Interviewer: The target is a thioesterase from Pseudomonas, with this sequence: MPRLQLELPEESFCFSTTFRVRMSEINAGNHVGNDRLISLISDARTLFLCHYGMPPEDVANSRHGTLITDLATIYKAPAYFNDQLLIEVGVTDLNTYGGDFIYRITRKHDARVIALAKNGFVFFDFVASKVVEVPTEFKERFSTHLQH

The starting design is an 80-residue minibinder: GNLIDMYYEDGNLILEFENNDGELVQFIFSPSSFEEGERPVYDGDTKTVYIRLRDGDEFVWYRYDPDSETFVEVDSIPDQ

The predicted pose of the binder on its target:
């Protein structure tokens, strides 16, 4: 089985949010830095999880939550000052202990794809420092098996 | 896709490749992805990166596959 594959199923995207590029986000190369795009991805994930009533551990002060294990990103095009970016978020490849968050960043005015990204995650008990099973509610909401 | 760079930053392993379209492909692995002491293996003859990553309760070897732009499971790595 390939790991960190960035072929992102269209039907798995189920949330979106927008960000406008500010001047403080522009690097010396006159475009949004890759580190800033990663920060925007993290912000979008937090909004996504909050939208579905499953906020991250550090937002909810909860014992269990998702722990990000990795990130794969393809940077396809630069984004510039005052661009409005649409960030679409979804979940795929759920298993007993985790899955993948998927992301697509698009510049709204011309629909150009700026970046594609994927996080691997596990559900984690932050008190016991161990991996736990994905909660039933999480699986029911995002399982491709249950989508129809 | 050619390996551009491989380094650690804040405890994370970062791998960067250029794909056939000239686009940057970046992978970042947290320390939780690895067994303690594990390091990537680079085979200069084949220009291939191998990493051993957590897969459930086990650790499995993967190689970077430039055609699919992902890591694919392998049974063994080159002799070091």
């Amino acid at each position: 089985m390939p790991r960190l594959q960035l072929e992102l199923p269209e039907e798995s995207f189920c949330f979106s949010t927008t960000f406008r590029v500010r001047m403080s986000e522009i690097n010396a190369g006159n475009h949004v830095g890759n580190d800033r795009l990663i920060s925007l991805i993290s912000d979008a994930r937090t909004l996504f999880l909050c939208h579905y009533g499953m906020p991250p551990e550090d937002v909810a002060n909860s014992r269990h939550g998702t722990l990000i294990t990795d990130l794969a990103t393809i940077y396809k095009a630069p984004a510039y000052f005052n661009d409005q970016l649409l960030i679409e978020v979804g979940v795929t490849d759920l298993n007993t202990y985790g899955g993948d968050f998927i992301y697509r960043i698009t510049r709204k005015h011309d629909a150009r794809v700026i970046a594609l990204a994927k996080n691997g995650f596990v559900f984690f008990d932050f008190v016991a420092s161990k991996v736990v099973e994905v909660p039933t509610e999480f699986k029911e909401r995002f399982s491709t098996h249950l989508q129809h | 896709g050619n390996l551009i760079d491989m380094y650690y930053e804040d405890g994370n392993l970062i791998l960067e490749f250029e794909n056939n379209d000239g686009e940057l492909v970046q992978f970042i692995f947290s320390p939780s992805s690895f067994e303690e002491g594990e390091r990537p293996v680079y085979d200069g003859d084949t220009k291939t990166v191998y990493i051993r990553l957590r897969d459930g309760d086990e650790f499995v070897w993967y190689r970077y596959d430039p055609d699919s732009e992902t890591f694919v499971e392998v049974d063994s790595i080159p002799d070091q």

Where do the two meet?

Designer: Binder strand 3 and the loop after it run along a target strand, making backbone hydrogen bonds with the target's Thr69, Leu71, Thr73 and Tyr75. Binder strands 5 to 7 meet the target's N-terminal stretch, Pro2 to Gln5. All structures and outcomes here are computed, so experiments might show something different.

Interviewer: The binder's Gln26, in strand 3, pairs backbones with target Thr73, and both lies against and hydrogen-bonds to target Tyr75. Tighter or looser binding after Q26L?

Designer: Looser, by prediction, so the start remains the running best. This design has no reliable pose to inspect. Leucine's side chain cannot form hydrogen bonds, so losing the one to Tyr75 is a plausible cause.

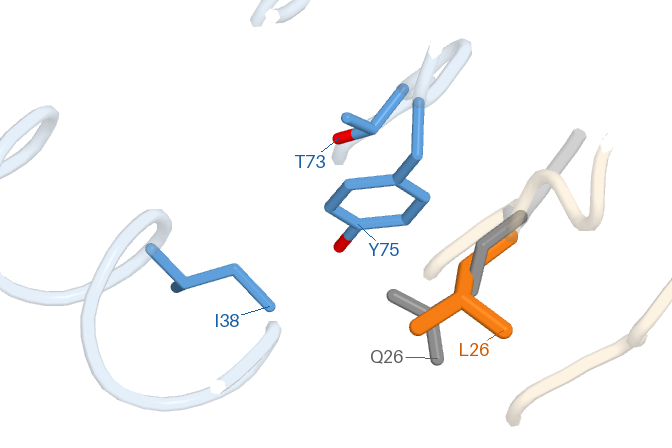
Q26L laid onto the earlier design's pose, with the old side chain gray, the new one orange, and target Ile38, Thr73 and Tyr75 blue. In every panel, a dashed line is a polar contact in that particular model; the discussion ignores those that don't recur across predictions.

Interviewer: In binder strand 7, Phe71 makes a backbone hydrogen bond with target Arg3 and rests on target Leu4. Should F71D go into the affinity-maturation round?

Designer: No; it is predicted to undermine binding, and the binder can't be placed with confidence. A small charged group probably sits poorly beside Leu4, and aspartate also tends to destabilize strands.

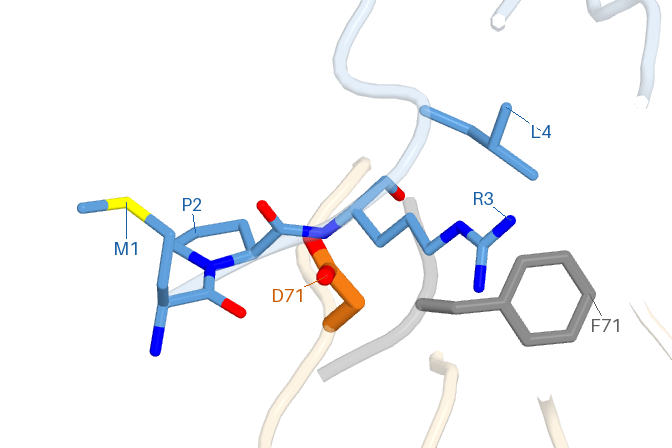
F71D laid onto the earlier pose, beside target Met1, Pro2, Arg3 and Leu4.

Interviewer: The binder's Ser30, in the loop after strand 3, hydrogen-bonds to the backbone of target Thr69 through both its backbone and its side chain. Does S30M make this binder stickier to the target?

Designer: Yes, far stickier in the prediction, and it becomes the running best. Met30 keeps the backbone bond and settles against target Ile68 and Thr69. That nonpolar contact seems to outweigh losing the hydroxyl's bond and, elsewhere, binder Phe71's contact with target Leu4.

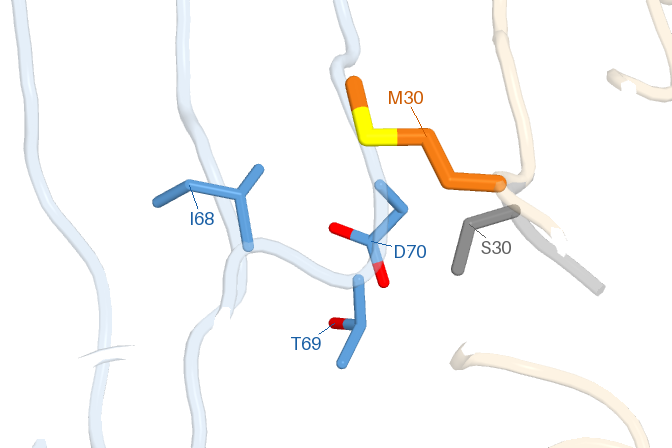
S30M with target Ile68, Thr69 and Asp70.

Interviewer: In binder strand 3, Ile28 pairs backbones with target Leu71 and leans on it too. What's the verdict on I28E?

Designer: Unfavorable, with weaker predicted binding. Glu28 holds the backbone bond but loses the packing, and binder Gln26 loses its hydrogen bond to target Tyr75. A carboxylate is likely a poor partner for leucine's hydrocarbon side chain.

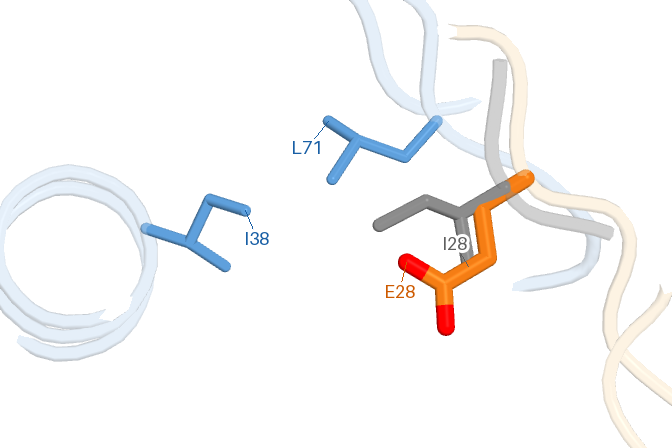
I28E with target Ile38 and Leu71.

Interviewer: Back to the binder's Met30, lying against target Ile68 and Thr69. Does M30Q bring about stronger binding than that of the running best?

Designer: No, computed binding weakens sharply. Gln30 retains the backbone bond and the packing with Thr69, but lets go of Ile68. Glutamine is about as long as methionine, which suggests that nonpolar character matters here as well as reach.

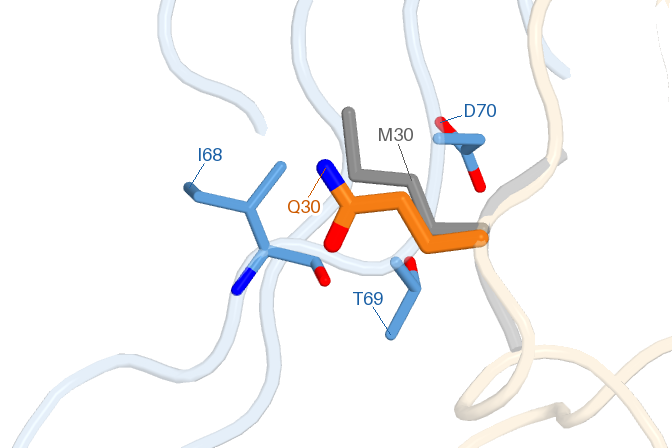
M30Q with target Ile68, Thr69 and Asp70.

Interviewer: Glu23, in binder strand 3, touches target Ile74 and forms a salt bridge with target Lys76. Tighter or looser after E23K?

Designer: Much looser, the prediction says, with no trustworthy pose. Reversing the charge would put two lysines close together, so repulsion is the likely explanation.

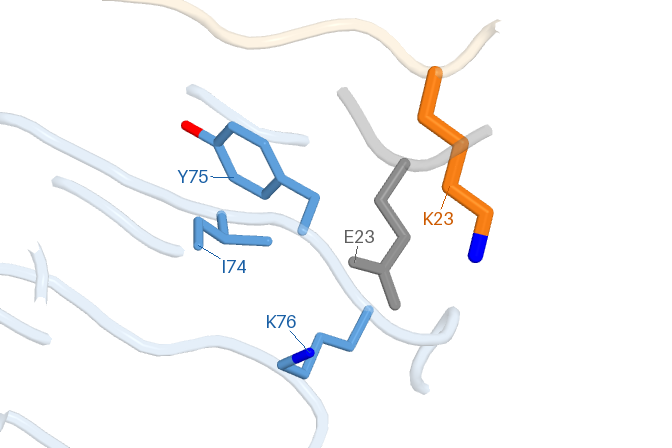
E23K laid onto the earlier pose, near target Ile74, Tyr75 and Lys76.

Interviewer: In the binder's loops, Ser33 hydrogen-bonds to the backbone of target Thr69, while Gly56 just grazes target Tyr97, Val122 and Val131. Should S33D with G56Y go into affinity maturation?

Designer: No; the pair is expected to undermine binding badly, and the pose is uncertain. Aspartate may fail to replace serine's hydrogen bond, or tyrosine may crowd a loop that needs glycine's flexibility. I can't separate the two.

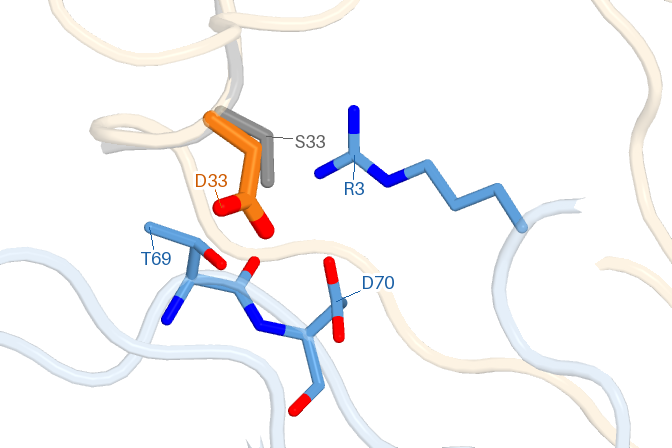
S33D laid onto the earlier pose, near target Arg3, Thr69 and Asp70.

Interviewer: The binder's Gln26 side chain engages target Tyr75, and its Ile28 covers target Leu71. Do Q26R and I28E together make it stickier?

Designer: No, far less sticky as modelled. Arg26 still lies on Tyr75 without hydrogen-bonding to it, and adds a bond to target Thr73. Glu28 again loses the Leu71 packing. Since I28E alone costs less, arginine probably adds to the harm.

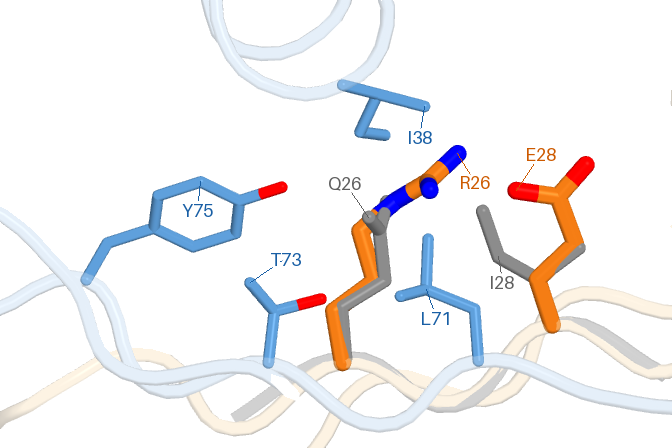
Q26R and I28E with target Ile38, Leu71, Thr73 and Tyr75.

Interviewer: Asp57, in a binder loop, rests against target Tyr97. What's the verdict on D57E?

Designer: Neutral. Predicted binding is about the same, so Asp57 stays. Glu57 makes no lasting contact with the target, which suggests that touching Tyr97 contributes little.

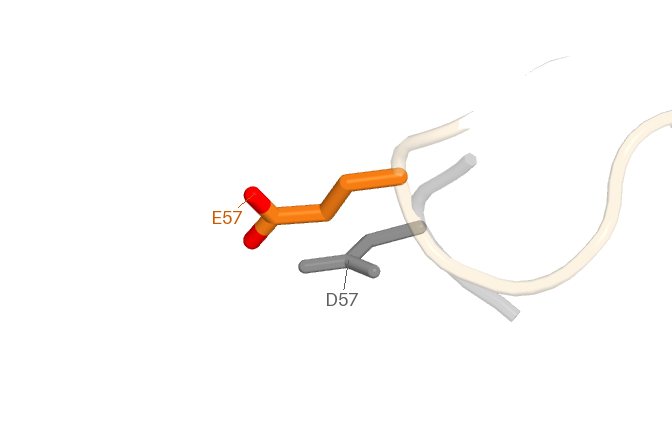
D57E, with the old binder laid onto the new pose and no target residue near enough to draw.

Interviewer: The binder's loop residue Ser32 touches target Leu67 and hydrogen-bonds to the backbone of target Ile68. Does S32F bring stronger binding than the running best?

Designer: Yes, much stronger binding is predicted, and the running best now carries S30M and S32F. The hydrogen bond goes, but the ring reaches target Leu67, Thr69, Val122, Phe124 and Val131. That patch is largely hydrophobic, and shielding it from water likely explains the gain.

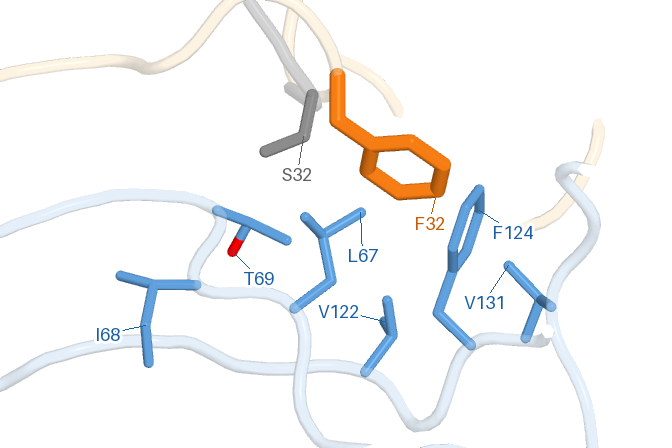
S32F with target Leu67, Ile68, Thr69, Val122, Phe124 and Val131.

Interviewer: Binder Glu23 contacts target Ile74 and Lys76, and Leu53, in binder strand 5, lies against target Arg3. Tighter or looser after E23S with L53V?

Designer: Looser, as computed. Ser23 only brushes the target, and Val53 has no stable contact. Binder Asp21 takes over the salt bridge to Lys76, while binder Thr70 comes off target Pro2. Both shorter side chains give up packing, so either could be responsible.

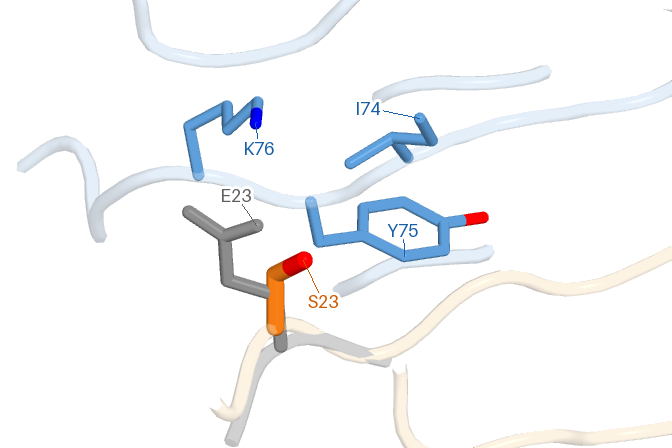
E23S with target Ile74, Tyr75 and Lys76.

Interviewer: In binder strand 7, Thr70 touches target Pro2 and Gln5 and hydrogen-bonds to the backbones of target Arg3 and Gln5. Binder Glu73 skims target Met1. Should T70S with E73A go into affinity maturation?

Designer: Yes; the pair is predicted to boost binding, and both join the running best. Ser70 keeps only the packing against Gln5, and Ala73 has no persistent contact. The contacts at these positions don't explain the gain, and neither change can take the credit alone.

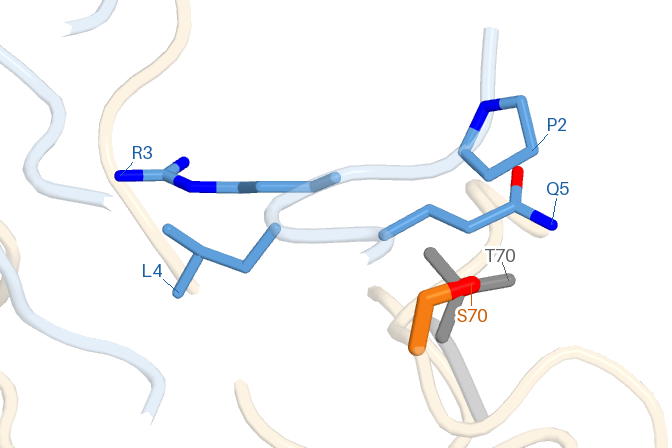
T70S with target Pro2, Arg3, Leu4 and Gln5.

Interviewer: Arg54, in binder strand 5, hydrogen-bonds through its backbone to target Arg3, and binder Ser70 now sits against target Gln5. Do R54D and S70Q make the binder stickier?

Designer: No, it is predicted to be much less sticky. Gln70 still touches Gln5, but Asp54 disengages. Target Arg3 also loses its contact with binder Leu53 and a hydrogen bond it has with binder Ser33 in the running best, and binder Phe27 leaves target Leu4. Together, the changes seem to loosen the hold on the target's N-terminal stretch.

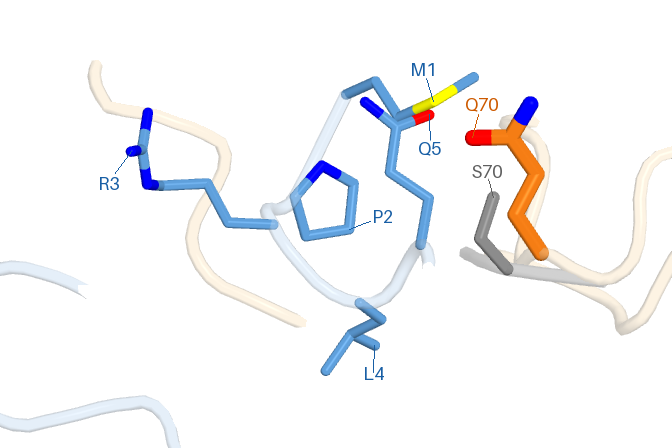
S70Q with target Met1 through Gln5.

Interviewer: Binder Ile28 leans on target Leu71, and binder Phe32 covers the patch around target Leu67 and Phe124. What's the verdict on I28T with F32E?

Designer: Very unfavorable, with far weaker computed binding. Thr28 retains just its backbone bond, and Glu32 scarcely reaches Leu67. Losing hydrophobic packing in both places is the likely cause, though each change's share is unknown.

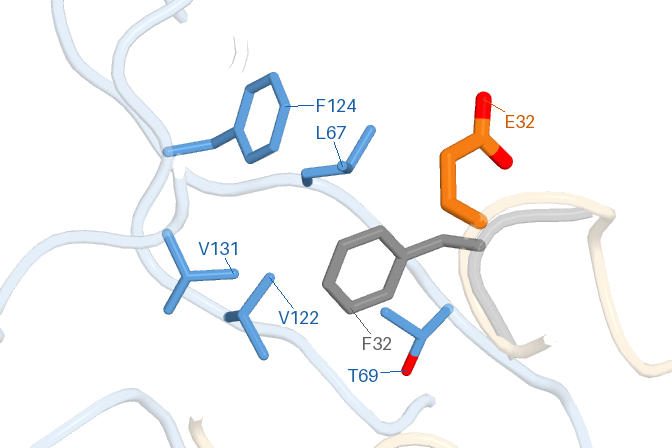
F32E with target Leu67, Thr69, Val122, Phe124 and Val131.

Interviewer: Binder Glu23 still meets target Ile74 and Lys76, while binder Phe71 has only its backbone bond to target Arg3. Does E23L with F71Y bring stronger binding than the running best?

Designer: No, modelled binding weakens. Leu23 touches Ile74 and Lys76 without a salt bridge, Tyr71 keeps the backbone bond, and binder Ser33 loses its bond to Arg3. The lost polar contacts may matter, but so might tyrosine's added hydroxyl.

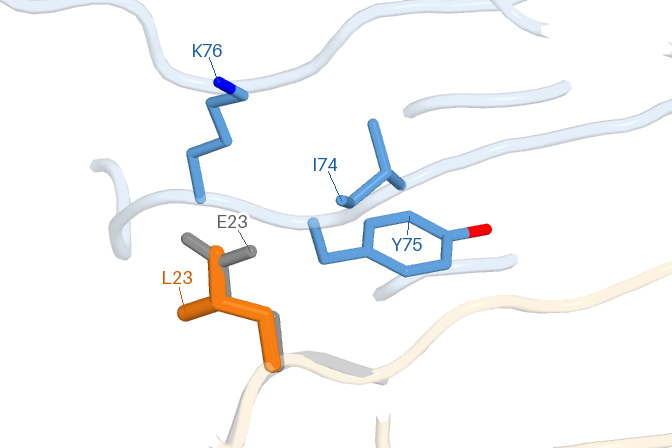
E23L with target Ile74, Tyr75 and Lys76.

Interviewer: Take that same Glu23, resting on target Ile74 and bridged to target Lys76. Tighter or looser after E23I alone?

Designer: Neither, really, in the prediction, so Glu23 stays. Ile23 keeps the Ile74 contact and gives up the salt bridge. The bridge therefore looks replaceable, perhaps because a branched, strand-favoring side chain against Ile74 makes up for it.

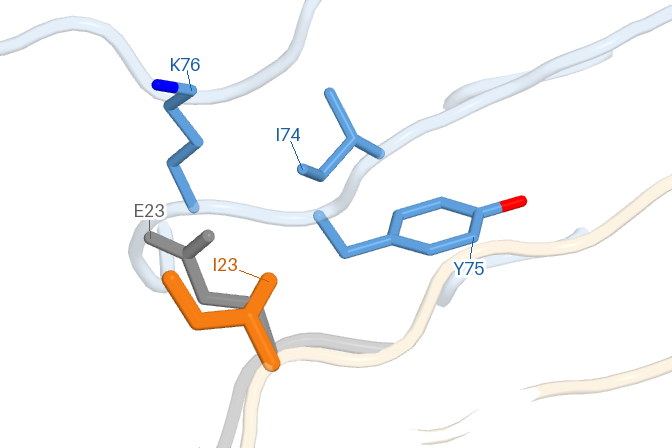
E23I with target Ile74, Tyr75 and Lys76.

Interviewer: Tyr62, in binder strand 6, lies against target Arg3. Should Y62D go into affinity maturation?

Designer: No; it is expected to undermine binding. Asp62 still touches Arg3 and even forms a salt bridge with it, though binder Ser33's bond to Arg3 disappears. A new charge pair may not repay the cost of shedding water and removing an aromatic ring.

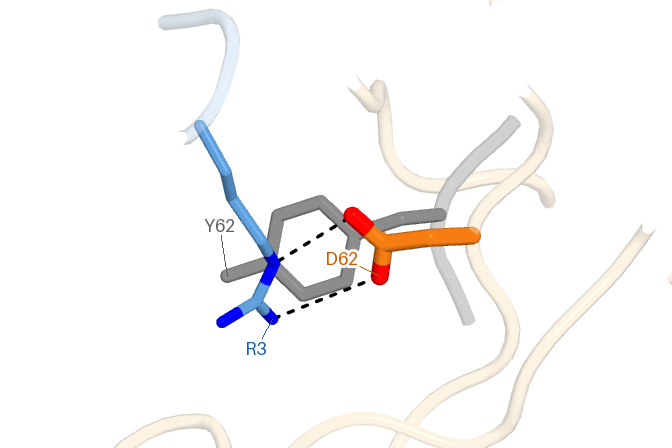
Y62D with target Arg3.

Interviewer: Asn19, in binder strand 2, makes glancing contact with target Ile74, and binder Ser70 touches target Gln5. Do N19Y and S70R make the binder stickier?

Designer: No, far less sticky by prediction. Tyr19 finds no regular partner, while Arg70 adds a hydrogen bond to Gln5. New packing appears on target Pro2 and Leu4, but target Arg3 loses its contacts with binder Ser33, Leu53 and Arg54. That rearrangement may be the cost, whichever change drives it.

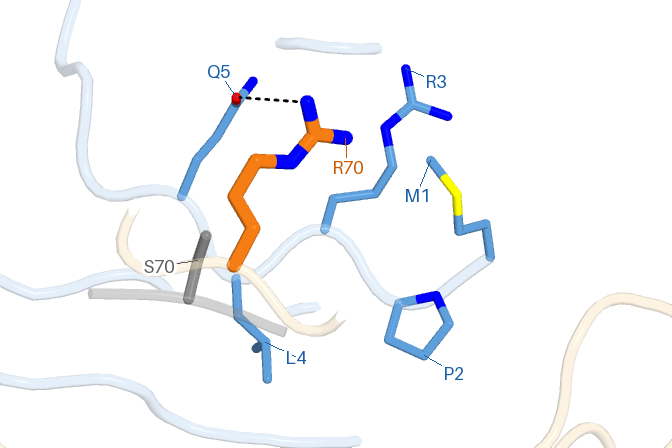
S70R with target Met1 through Gln5.

Interviewer: Binder Ile28 still pairs with and leans on target Leu71. What's the verdict on I28E now that S32F, T70S and E73A are in place?

Designer: Unfavorable again, with weaker predicted binding. Glu28 keeps only the backbone bond, and binder Ser33 loses its bond to target Arg3. The Leu71 packing vanishes in both backgrounds, which supports a preference for a nonpolar side chain here.

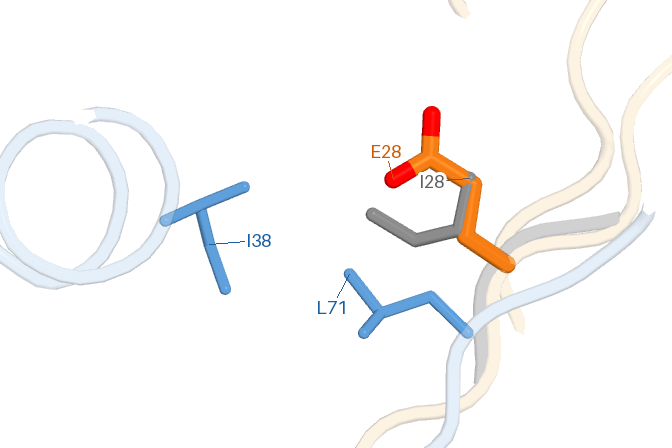
I28E beside target Ile38 and Leu71.

Interviewer: Which design comes out best overall?

Designer: The one with S30M, S32F, T70S and E73A. It is predicted to bind far better than the start, and its modelled interface is confident. Its sequence is: GNLIDMYYEDGNLILEFENNDGELVQFIFMPFSFEEGERPVYDGDTKTVYIRLRDGDEFVWYRYDPDSESFVAVDSIPDQ

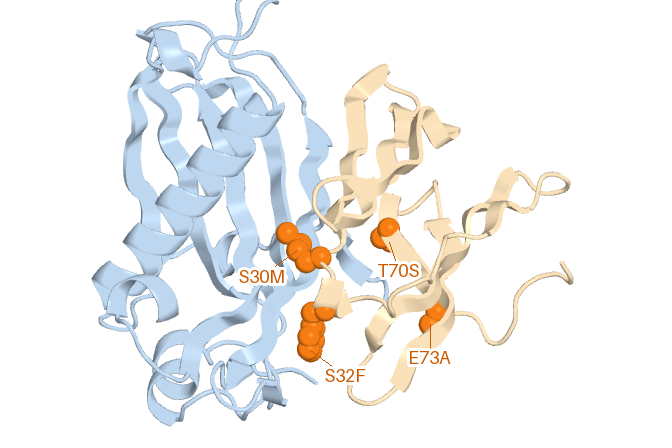
The whole final complex, with the target pale blue, the binder pale orange, and side chains that differ from the start as orange spheres.

Interviewer: So what does this target want from a binder?

Designer: The predictions favor a strand paired with the target's backbone from Thr69 to Tyr75, followed by a loop bearing large nonpolar side chains. The clearest gains come from binder Met30 against target Ile68 and binder Phe32 on the patch around target Leu67, Val122, Phe124 and Val131.

Along the binder's strand, they favor nonpolar Ile28 against target Leu71, hydrogen-bonding Gln26 at target Tyr75, and either glutamate or isoleucine at position 23 against target Ile74. Around target Arg3, they favor keeping the binder's Ser33, Leu53 and Arg54 and its aromatic Tyr62 and Phe71, with a small residue at 70. The evidence for binder positions 33, 53, 54 and 70 is less certain, since it comes only from paired changes.

They disfavor lysine at binder position 23, leucine and probably arginine at 26, polar replacements at 30 and 32, and acidic residues at 28, 62 and 71, even where a new salt bridge forms.